The binder covered a patch of adenine phosphoribosyltransferase from Actinomycetes made up of a proline-containing loop running into a strand, a turn bearing a glutamate and a tyrosine, and a hydrophobic spot on a helix. It was a nanobody, numbered here sequentially along its chain. All structures and effects on binding below were computed, not measured.

Target: MSGPVGDAGAEVAATVSTGMRDVQDFPLPGVLFKDISPLLADPQAFGMAVRALADAARAAGGVDLVSGVEARGFVLAAALANELNCGLVLVRKAGKLPPPTVTREYQLEYGTAVLEVPLGVLDGRRVYVVDDVLATGGTLAAATQLLTEAGAEISGTGVLLEIGFLNGRAALSGLSGSSGPRVTALLRV

Starting nanobody: QVQLQESGGGLVQAGGSLRLSCAASGQTSSIGLTGWFRQAPGKEREFVALILSRNGNTYYADSVQGRFTISRDNAETTVYLQMNSLKPEDTAVYYCAAGRLIPGISVGLFAYWGQGTQVTVSS

The predicted pose of the binder on its target:
């Protein structure tokens, strides 16, 4: 392997890699936090990442809404929705959205999540889902299932970083009745 | 914060078995996952196996699936890698790694690494 790899080419992968830093034991002991602030603060790098995700979303077909999972997924989803000239829908922890909502509890590899989305805005809509990191895929799979239960058609999933050996793609590919939503990772480690 | 010490490496004939141990000390309550990686000469470090503390779920590289088993003791301070049906291509330095996953926080995985233990499988 001669450098950073990802689904949008080596230049994008290198840009994302340079824009992230590891922060050991933050916010709690044992966590190796992926700080994306350098990427977000660099207009050329941030723009490149958003455009690469937009290209992936367009390749997946029509997109009516971009969805992001709290909290850093919101930042990416908002930028992507603006780039695509489409709408935005948020996936939040239960209790954070005003009713009416669709709410579900999901068992994840490292805990449970109780997530919710707005009722009545997703039915029949094509939704592209984004987040900053795909690890085990549990959170994104839960978000995707919840959006589908609320009536959305999932066109695909995009992330800045995929941790390949955790097989998060497999968790996402098992959700639909066919080949599953396409997953795009700008950087894969 | 956390120190990891591997043991149990050595020389074994092809087809044989070996059990590696990874003992954790320090702030071990901060560990939510423990795994094994290996690095053969001239190759990049590669994933071998992983166990999650909360539910005991395990993950394996395709190359070791069915031959290696990762487990941990009841005190959750020692993690084991049972290696059966060993092949010469399993020869490598094996590293223990540990870290913590937190829902809703974007994370890397392994904040802590051991020094490595040599496994050599002769044909």
């Amino acid at each position: 392997m001669s450098g950073p790899v990802g689904d949008a080419g080596a230049e994008v992968a290198a840009t994302v890699s340079t824009g992230m830093r590891d922060v050991q034991d933050f916010p709690l002991p044992g966590v190796l936090f992926k700080d994306i602030s350098p990427l977000l603060a660099d207009p050329q790098a941030f723009g490149m990442a958003v455009r690469a995700l937009a290209d992936a979303a367009r390749a997946a077909g029509g997109v009516d809404l971009v969805s992001g999972v709290e909290a850093r997924g919101f930042v990416l989803a908002a930028a992507l929705a603006n780039e695509l000239n489409c709408g935005l829908v948020l996936v939040r922890k239960a209790g954070k959205l005003p009713p009416p909502t669709v709410t579900r509890e999901y068992q994840l590899e490292y805990g449970t999540a109780v997530l919710e989305v707005p009722l009545g805005v997703l039915d029949g809509r094509r939704v592209y889902v984004v987040d900053d990191v795909l690890a085990t895929g549990g959170t994104l799979a839960a978000a995707t299932q919840l959006l589908t239960e609320a009536g959305a058609e999932i066109s695909g999933t995009g992330v800045l970083l995929e941790i390949g050996f955790l097989n998060g793609r497999a968790a996402l590919s098992g959700l639909s009745g066919s080949s599953g939503p396409r997953v795009t990772a700008l950087l894969r480690v | 914060q956390v120190q990891l010490q591997e043991s149990g490496g050595g020389l074994v004939q092809a087809g044989g078995s070996l059990r590696l141990s990874c003992a954790a000390s320090g702030q071990t309550s901060s560990i939510g996952l423990t795994g094994w990686f290996r690095q053969a000469p001239g190759k990049e470090r590669e994933f071998v196996a992983l166990i999650l503390s909360r539910n005991g779920n395990t993950y394996y590289a395709d190359s070791v699936q069915g031959r290696f088993t990762i487990s941990r003791d009841n005190a959750e301070t020692t993690v084991y890698l049972q290696m059966n049906s060993l092949k010469p291509e399993d020869t490598a330095v094996y590293y223990c790694a540990a870290g913590r996953l937190i829902p809703g926080i974007s994370v890397g995985l392994f904040a802590y690494w051991g020094q490595g233990t040599q496994v050599t499988v002769s044909s």

CDR3 made most of the starting contacts, lying along target P27 to F33 and reaching target Y110, D132 and F165. CDR2 met target E109, while framework F37 and F47 rested against target F165. Each round modified the best design so far, called the parent.

Round 1, S30H + V107S, was predicted to boost binding. In CDR1, H30 touched target P29 just as serine had. In CDR3, V107 had leaned on target V31, whereas S107 only grazed V31 to K34 and their surroundings. A small polar residue may have suited this spot beside the target strand, but the contacts did not explain the gain, and neither substitution was tested alone. Both were carried forward.

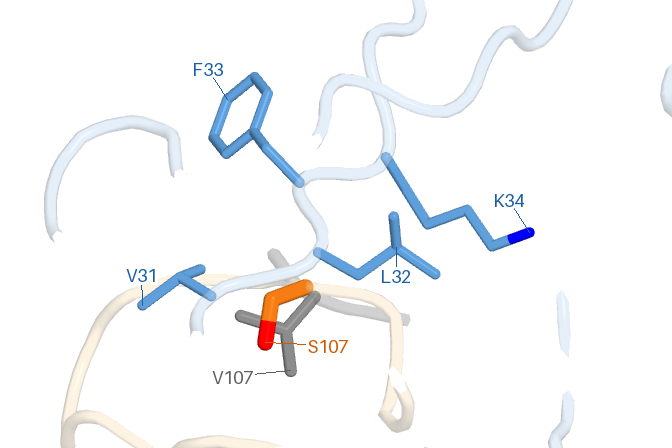
V107S near target V31, L32, F33 and K34, with the old side chain gray, the new one orange and target residues blue. In every panel, a dashed line is a polar contact in that particular model; a bond that most other predictions lack is treated as absent in the text.

With R100V + G104Y in round 2, predicted affinity was lower. R100 in CDR3 had stretched across target L28, G30 and V31 and hydrogen-bonded to the backbone of P29. Valine kept the backbone bond to target G30 but lost L28 and the P29 bond. Y104 added contacts with target K93 and A113 to L115, where glycine had made almost none, yet the pair still fell short.

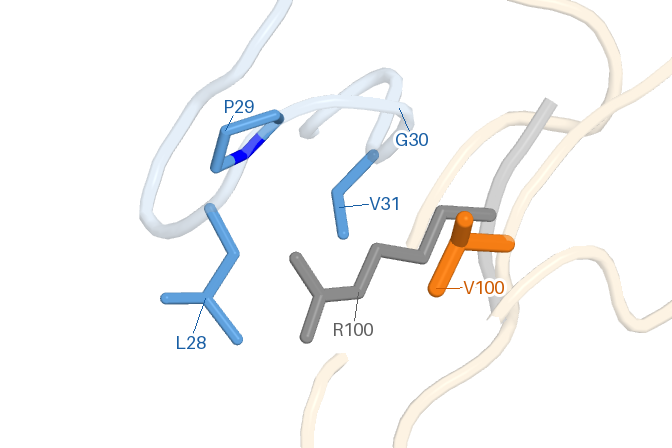
R100V beside target L28, P29, G30 and V31.

Round 3 tried L52I + R100P, which the calculation strongly disfavored. No reliable binding pose emerged. L52 in CDR2 had rested on target E109, and isoleucine changed its shape. Proline lacks both arginine's reach and a backbone NH, so it may have disrupted the pairing with target G30, although the blame could not be divided.

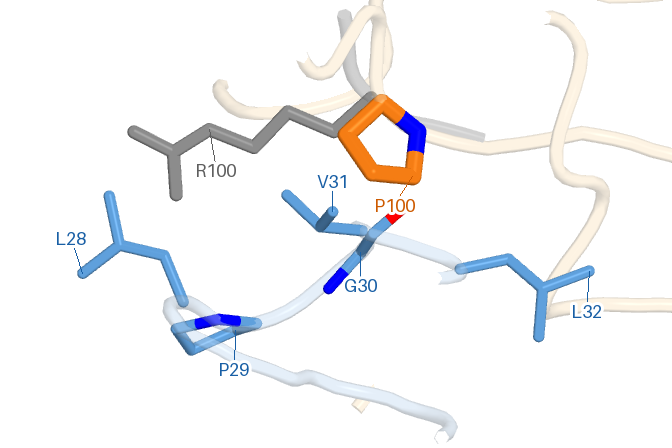
R100P, with the variant laid onto the earlier design's pose, near target L28 to L32.

The modelled interaction got weaker in round 4, with R54K + I102K. R54 in CDR2 had lain along target E109, Y110 and G111, but lysine found no lasting contact, suggesting that positive charge could not substitute for arginine's flat guanidinium group. In CDR3, K102 kept target L28 but lost V31, plausibly because a charged chain suited that hydrophobic pair less than isoleucine did.

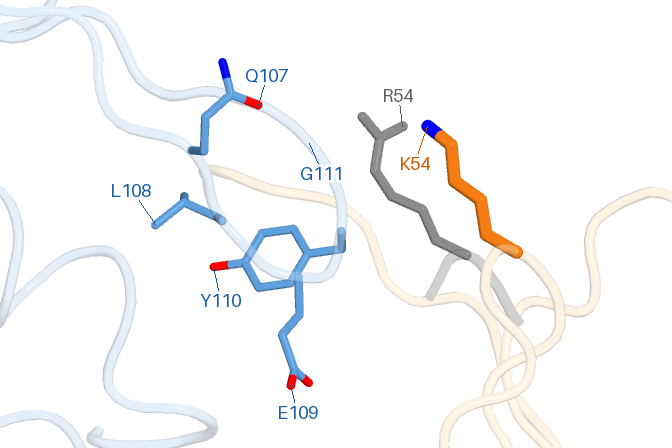
R54K next to target Q107, L108, E109, Y110 and G111.

L109F, in round 5, was expected to give a weaker binder. This CDR3 leucine had nestled against target I163, F165 and L166. Phenylalanine kept I163 but traded the helix residues for target L32, K34 and L161, and binder N57 lost its hydrogen bond to target E109. The ring apparently fitted the hydrophobic spot less well.

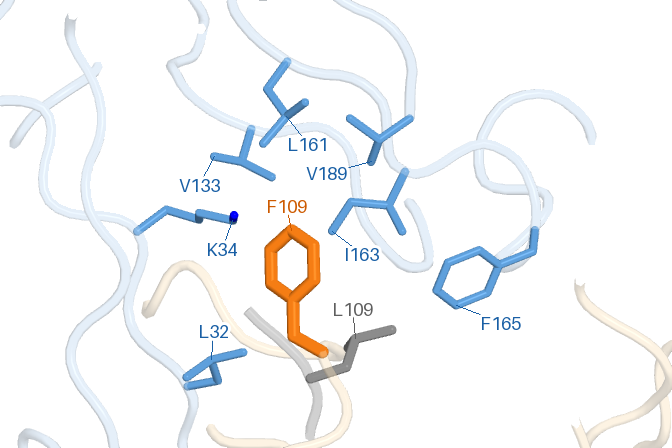
L109F among target L32, K34, V133, L161, I163, F165 and V189.

Round 6 combined G104N + L109M and was predicted to diminish binding. N104 only brushed the target. M109 retained target I163 and L166 but lost F165, while binder L50 and Y59 slipped off target L166. Both replacements for L109 had thus given up F165, which pointed to leucine's shape mattering, though N104 may have contributed here.

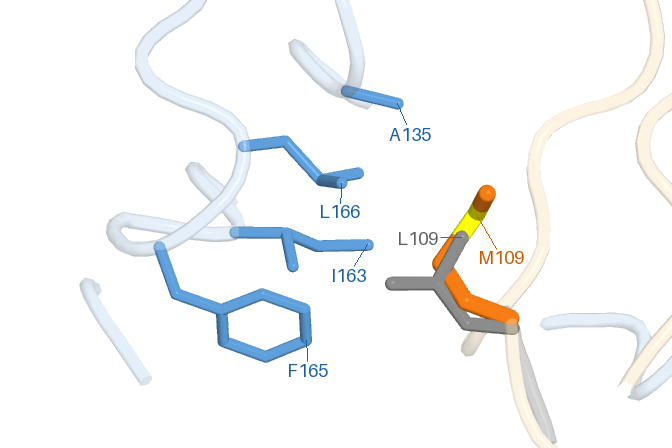
L109M with target A135, I163, F165 and L166.

Predicted affinity was far lower after G108Q in round 7. G108 in CDR3 had formed a backbone-to-backbone hydrogen bond with target L32, and the variant could not be placed with confidence. Such a close approach to the strand probably left no room for a side chain, or required a conformation that glycine adopts most easily.

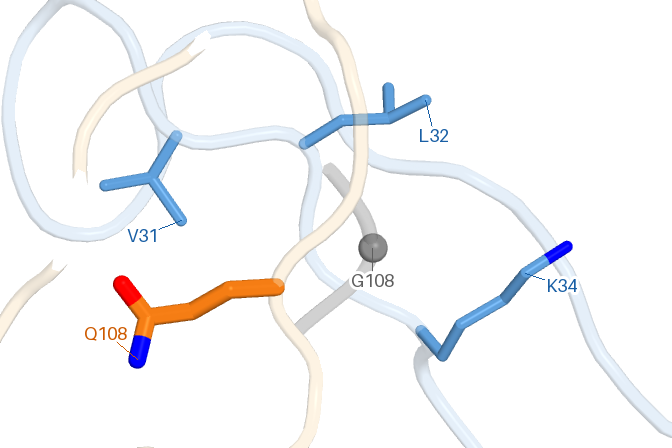
G108Q near target V31, L32 and K34.

In round 8, P103V made the modelled interaction stronger. This CDR3 proline had touched target Y110 and G111. Valine kept both and added L108, T112 and A113, on the strands flanking the target's turn. Its branched hydrophobic side chain seemed to fill that surface more completely, and V103 joined the parent.

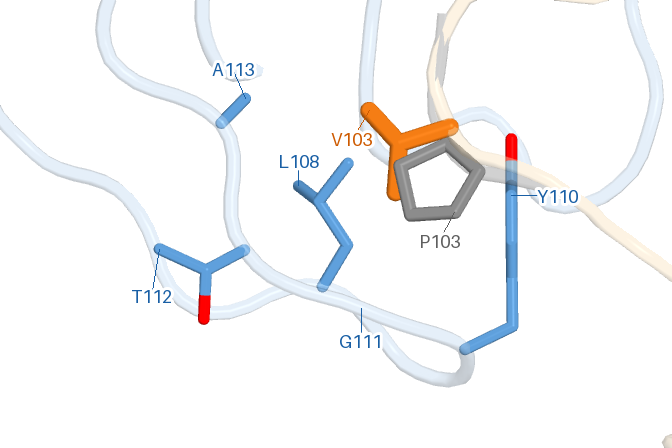
P103V against target L108, Y110, G111, T112 and A113.

Round 9 tested R100L, and the calculation heavily disfavored it, yielding no dependable pose. Leucine could offer hydrophobic contact to target L28 and V31, but no side-chain hydrogen bond to the P29 backbone. Valine and proline shared that deficiency, so arginine's long reach and polar tip likely mattered. Why the valine variant had held its pose remained unclear.

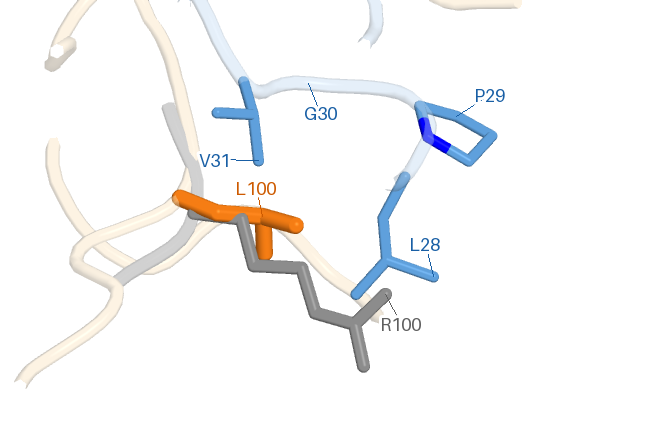
R100L beside target L28, P29, G30 and V31.

N57R + I105L, in round 10, was expected to produce a much weaker binder. In CDR2, R57 replaced a hydrogen bond to target E109 with a salt bridge. In CDR3, L105 kept isoleucine's contacts with target P27 and F33 and added V31. Despite these and other gains, binder S106 lost its backbone bond to target K34, R54 its bond to target Q107, and V103 its contact with target L108.

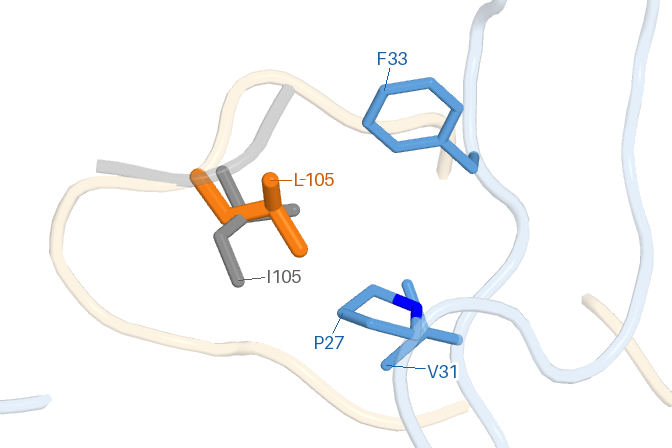
I105L, made together with N57R, near target P27, V31 and F33.

Round 11 took I105L alone, and predicted affinity again fell sharply. Leucine now touched only target P27, and the backbone bond between binder S106 and target K34 vanished once more. This substitution was therefore sufficient for a large loss. Isoleucine, which branches next to the backbone, may have held this stretch of CDR3 in register with the target strand.

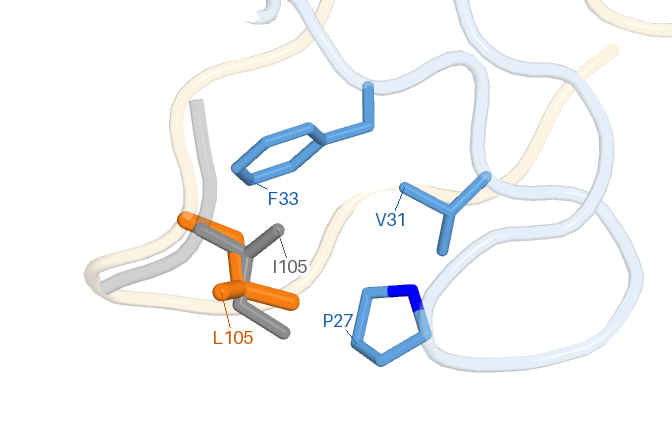
I105L on its own, near target P27, V31 and F33.

S106V was predicted to diminish binding greatly in round 12. Besides its backbone bond to target K34, the serine had hydrogen-bonded to target R72 and D132 and touched V133. With valine, no trustworthy pose was found. Replacing a hydroxyl with a bulkier, nonpolar group between charged residues was a likely cause.

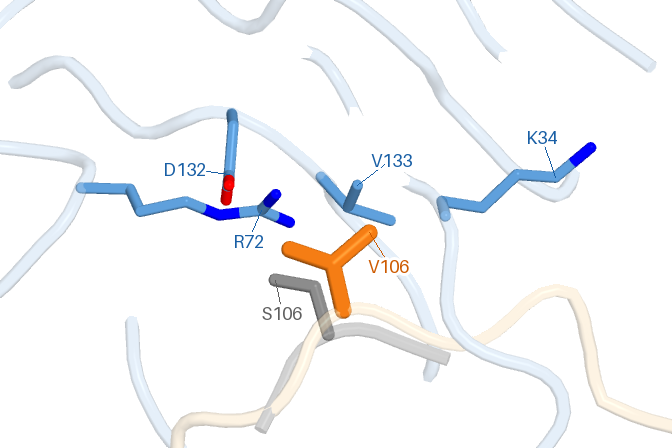
S106V among target K34, R72, D132 and V133.

Round 13, N57R + Y112F, was strongly disfavored by the calculation, and its binding pose was uncertain. Y112 in CDR3 had lain against target G30 and hydrogen-bonded to its backbone, a bond that may have depended on the hydroxyl phenylalanine lacks. N57R also put a much longer residue beside target E109. Neither substitution was tried alone, so the cause stayed open.

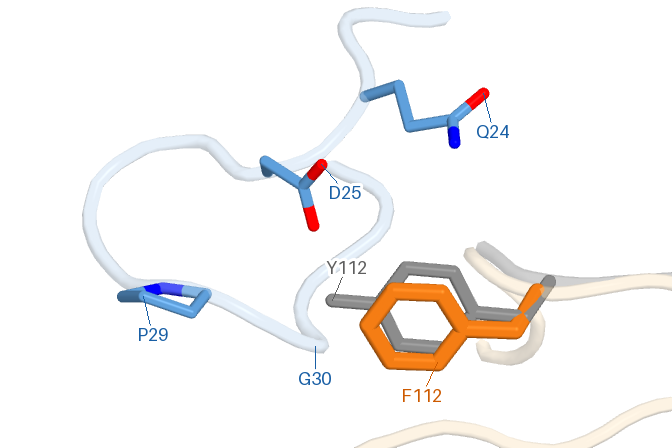
Y112F near target Q24, D25, P29 and G30.

The modelled interaction got much weaker with S106K in round 14. Lysine preserved the backbone bond to target K34 and formed salt bridges with target D131 and D132. However, the contacts with target R72 and V133 disappeared, as did the bond from binder S107 to the backbone of target L32. Taken with the valine result, this suggested a site needing something both small and polar, where complementary charge was not enough.

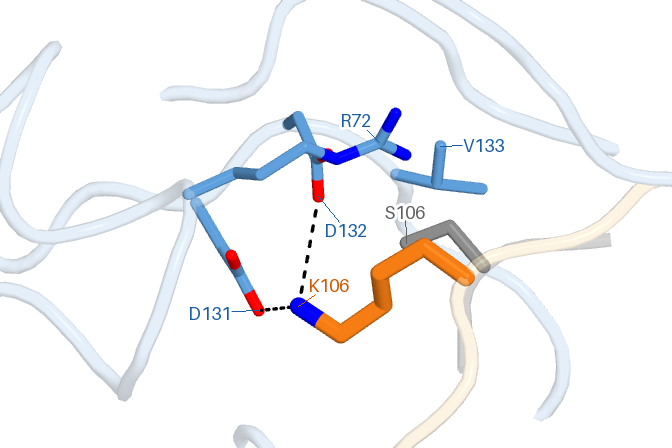
S106K among target R72, D131, D132 and V133.

In round 15, L52F was predicted to boost binding. The ring kept leucine's contact with target E109 and extended to T136, while binder N57 settled more closely against target E109. Binder S106 lost its bond to target R72, S107 its bond to target L32, and F110 its contact with target F165. The larger aromatic surface apparently outweighed those losses, and F52 was kept.

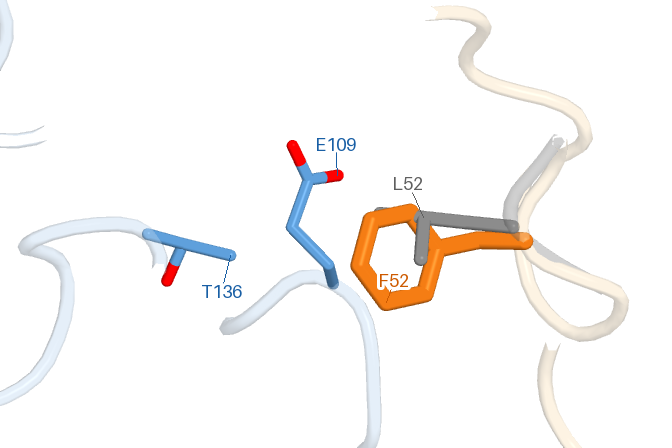
L52F beside target E109 and T136.

The best design overall carried S30H + V107S + P103V + L52F. Its predicted affinity was far higher than that of the starting nanobody, and its interface was modelled with confidence.

Final nanobody: QVQLQESGGGLVQAGGSLRLSCAASGQTSHIGLTGWFRQAPGKEREFVALIFSRNGNTYYADSVQGRFTISRDNAETTVYLQMNSLKPEDTAVYYCAAGRLIVGISSGLFAYWGQGTQVTVSS

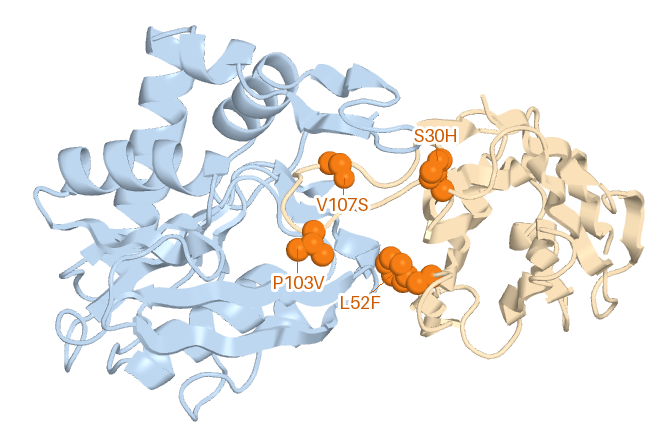
The whole final complex, with the target pale blue, the binder pale orange and side chains differing from the start as orange spheres.

The predictions favored a binder that kept CDR3 closely fitted to the target's loop and strand. That meant a long, hydrogen-bonding arginine at binder position 100, isoleucine at 105, a small polar serine at 106 and glycine at 108, with leucine at 109 against target I163, F165 and L166. Added hydrophobic contact was favored around the target's E109 and Y110 turn, through valine at binder position 103 and phenylalanine at 52. Paired substitutions gave weaker support for H30 and S107, and for retaining binder R54, N57, I102, G104 and Y112. The calculations argued against aliphatic replacements for R100, larger residues at 106 or 108, and even conservative swaps at 105 or 109. They also cautioned against trusting a new salt bridge when it came at the expense of backbone hydrogen bonds to the target strand.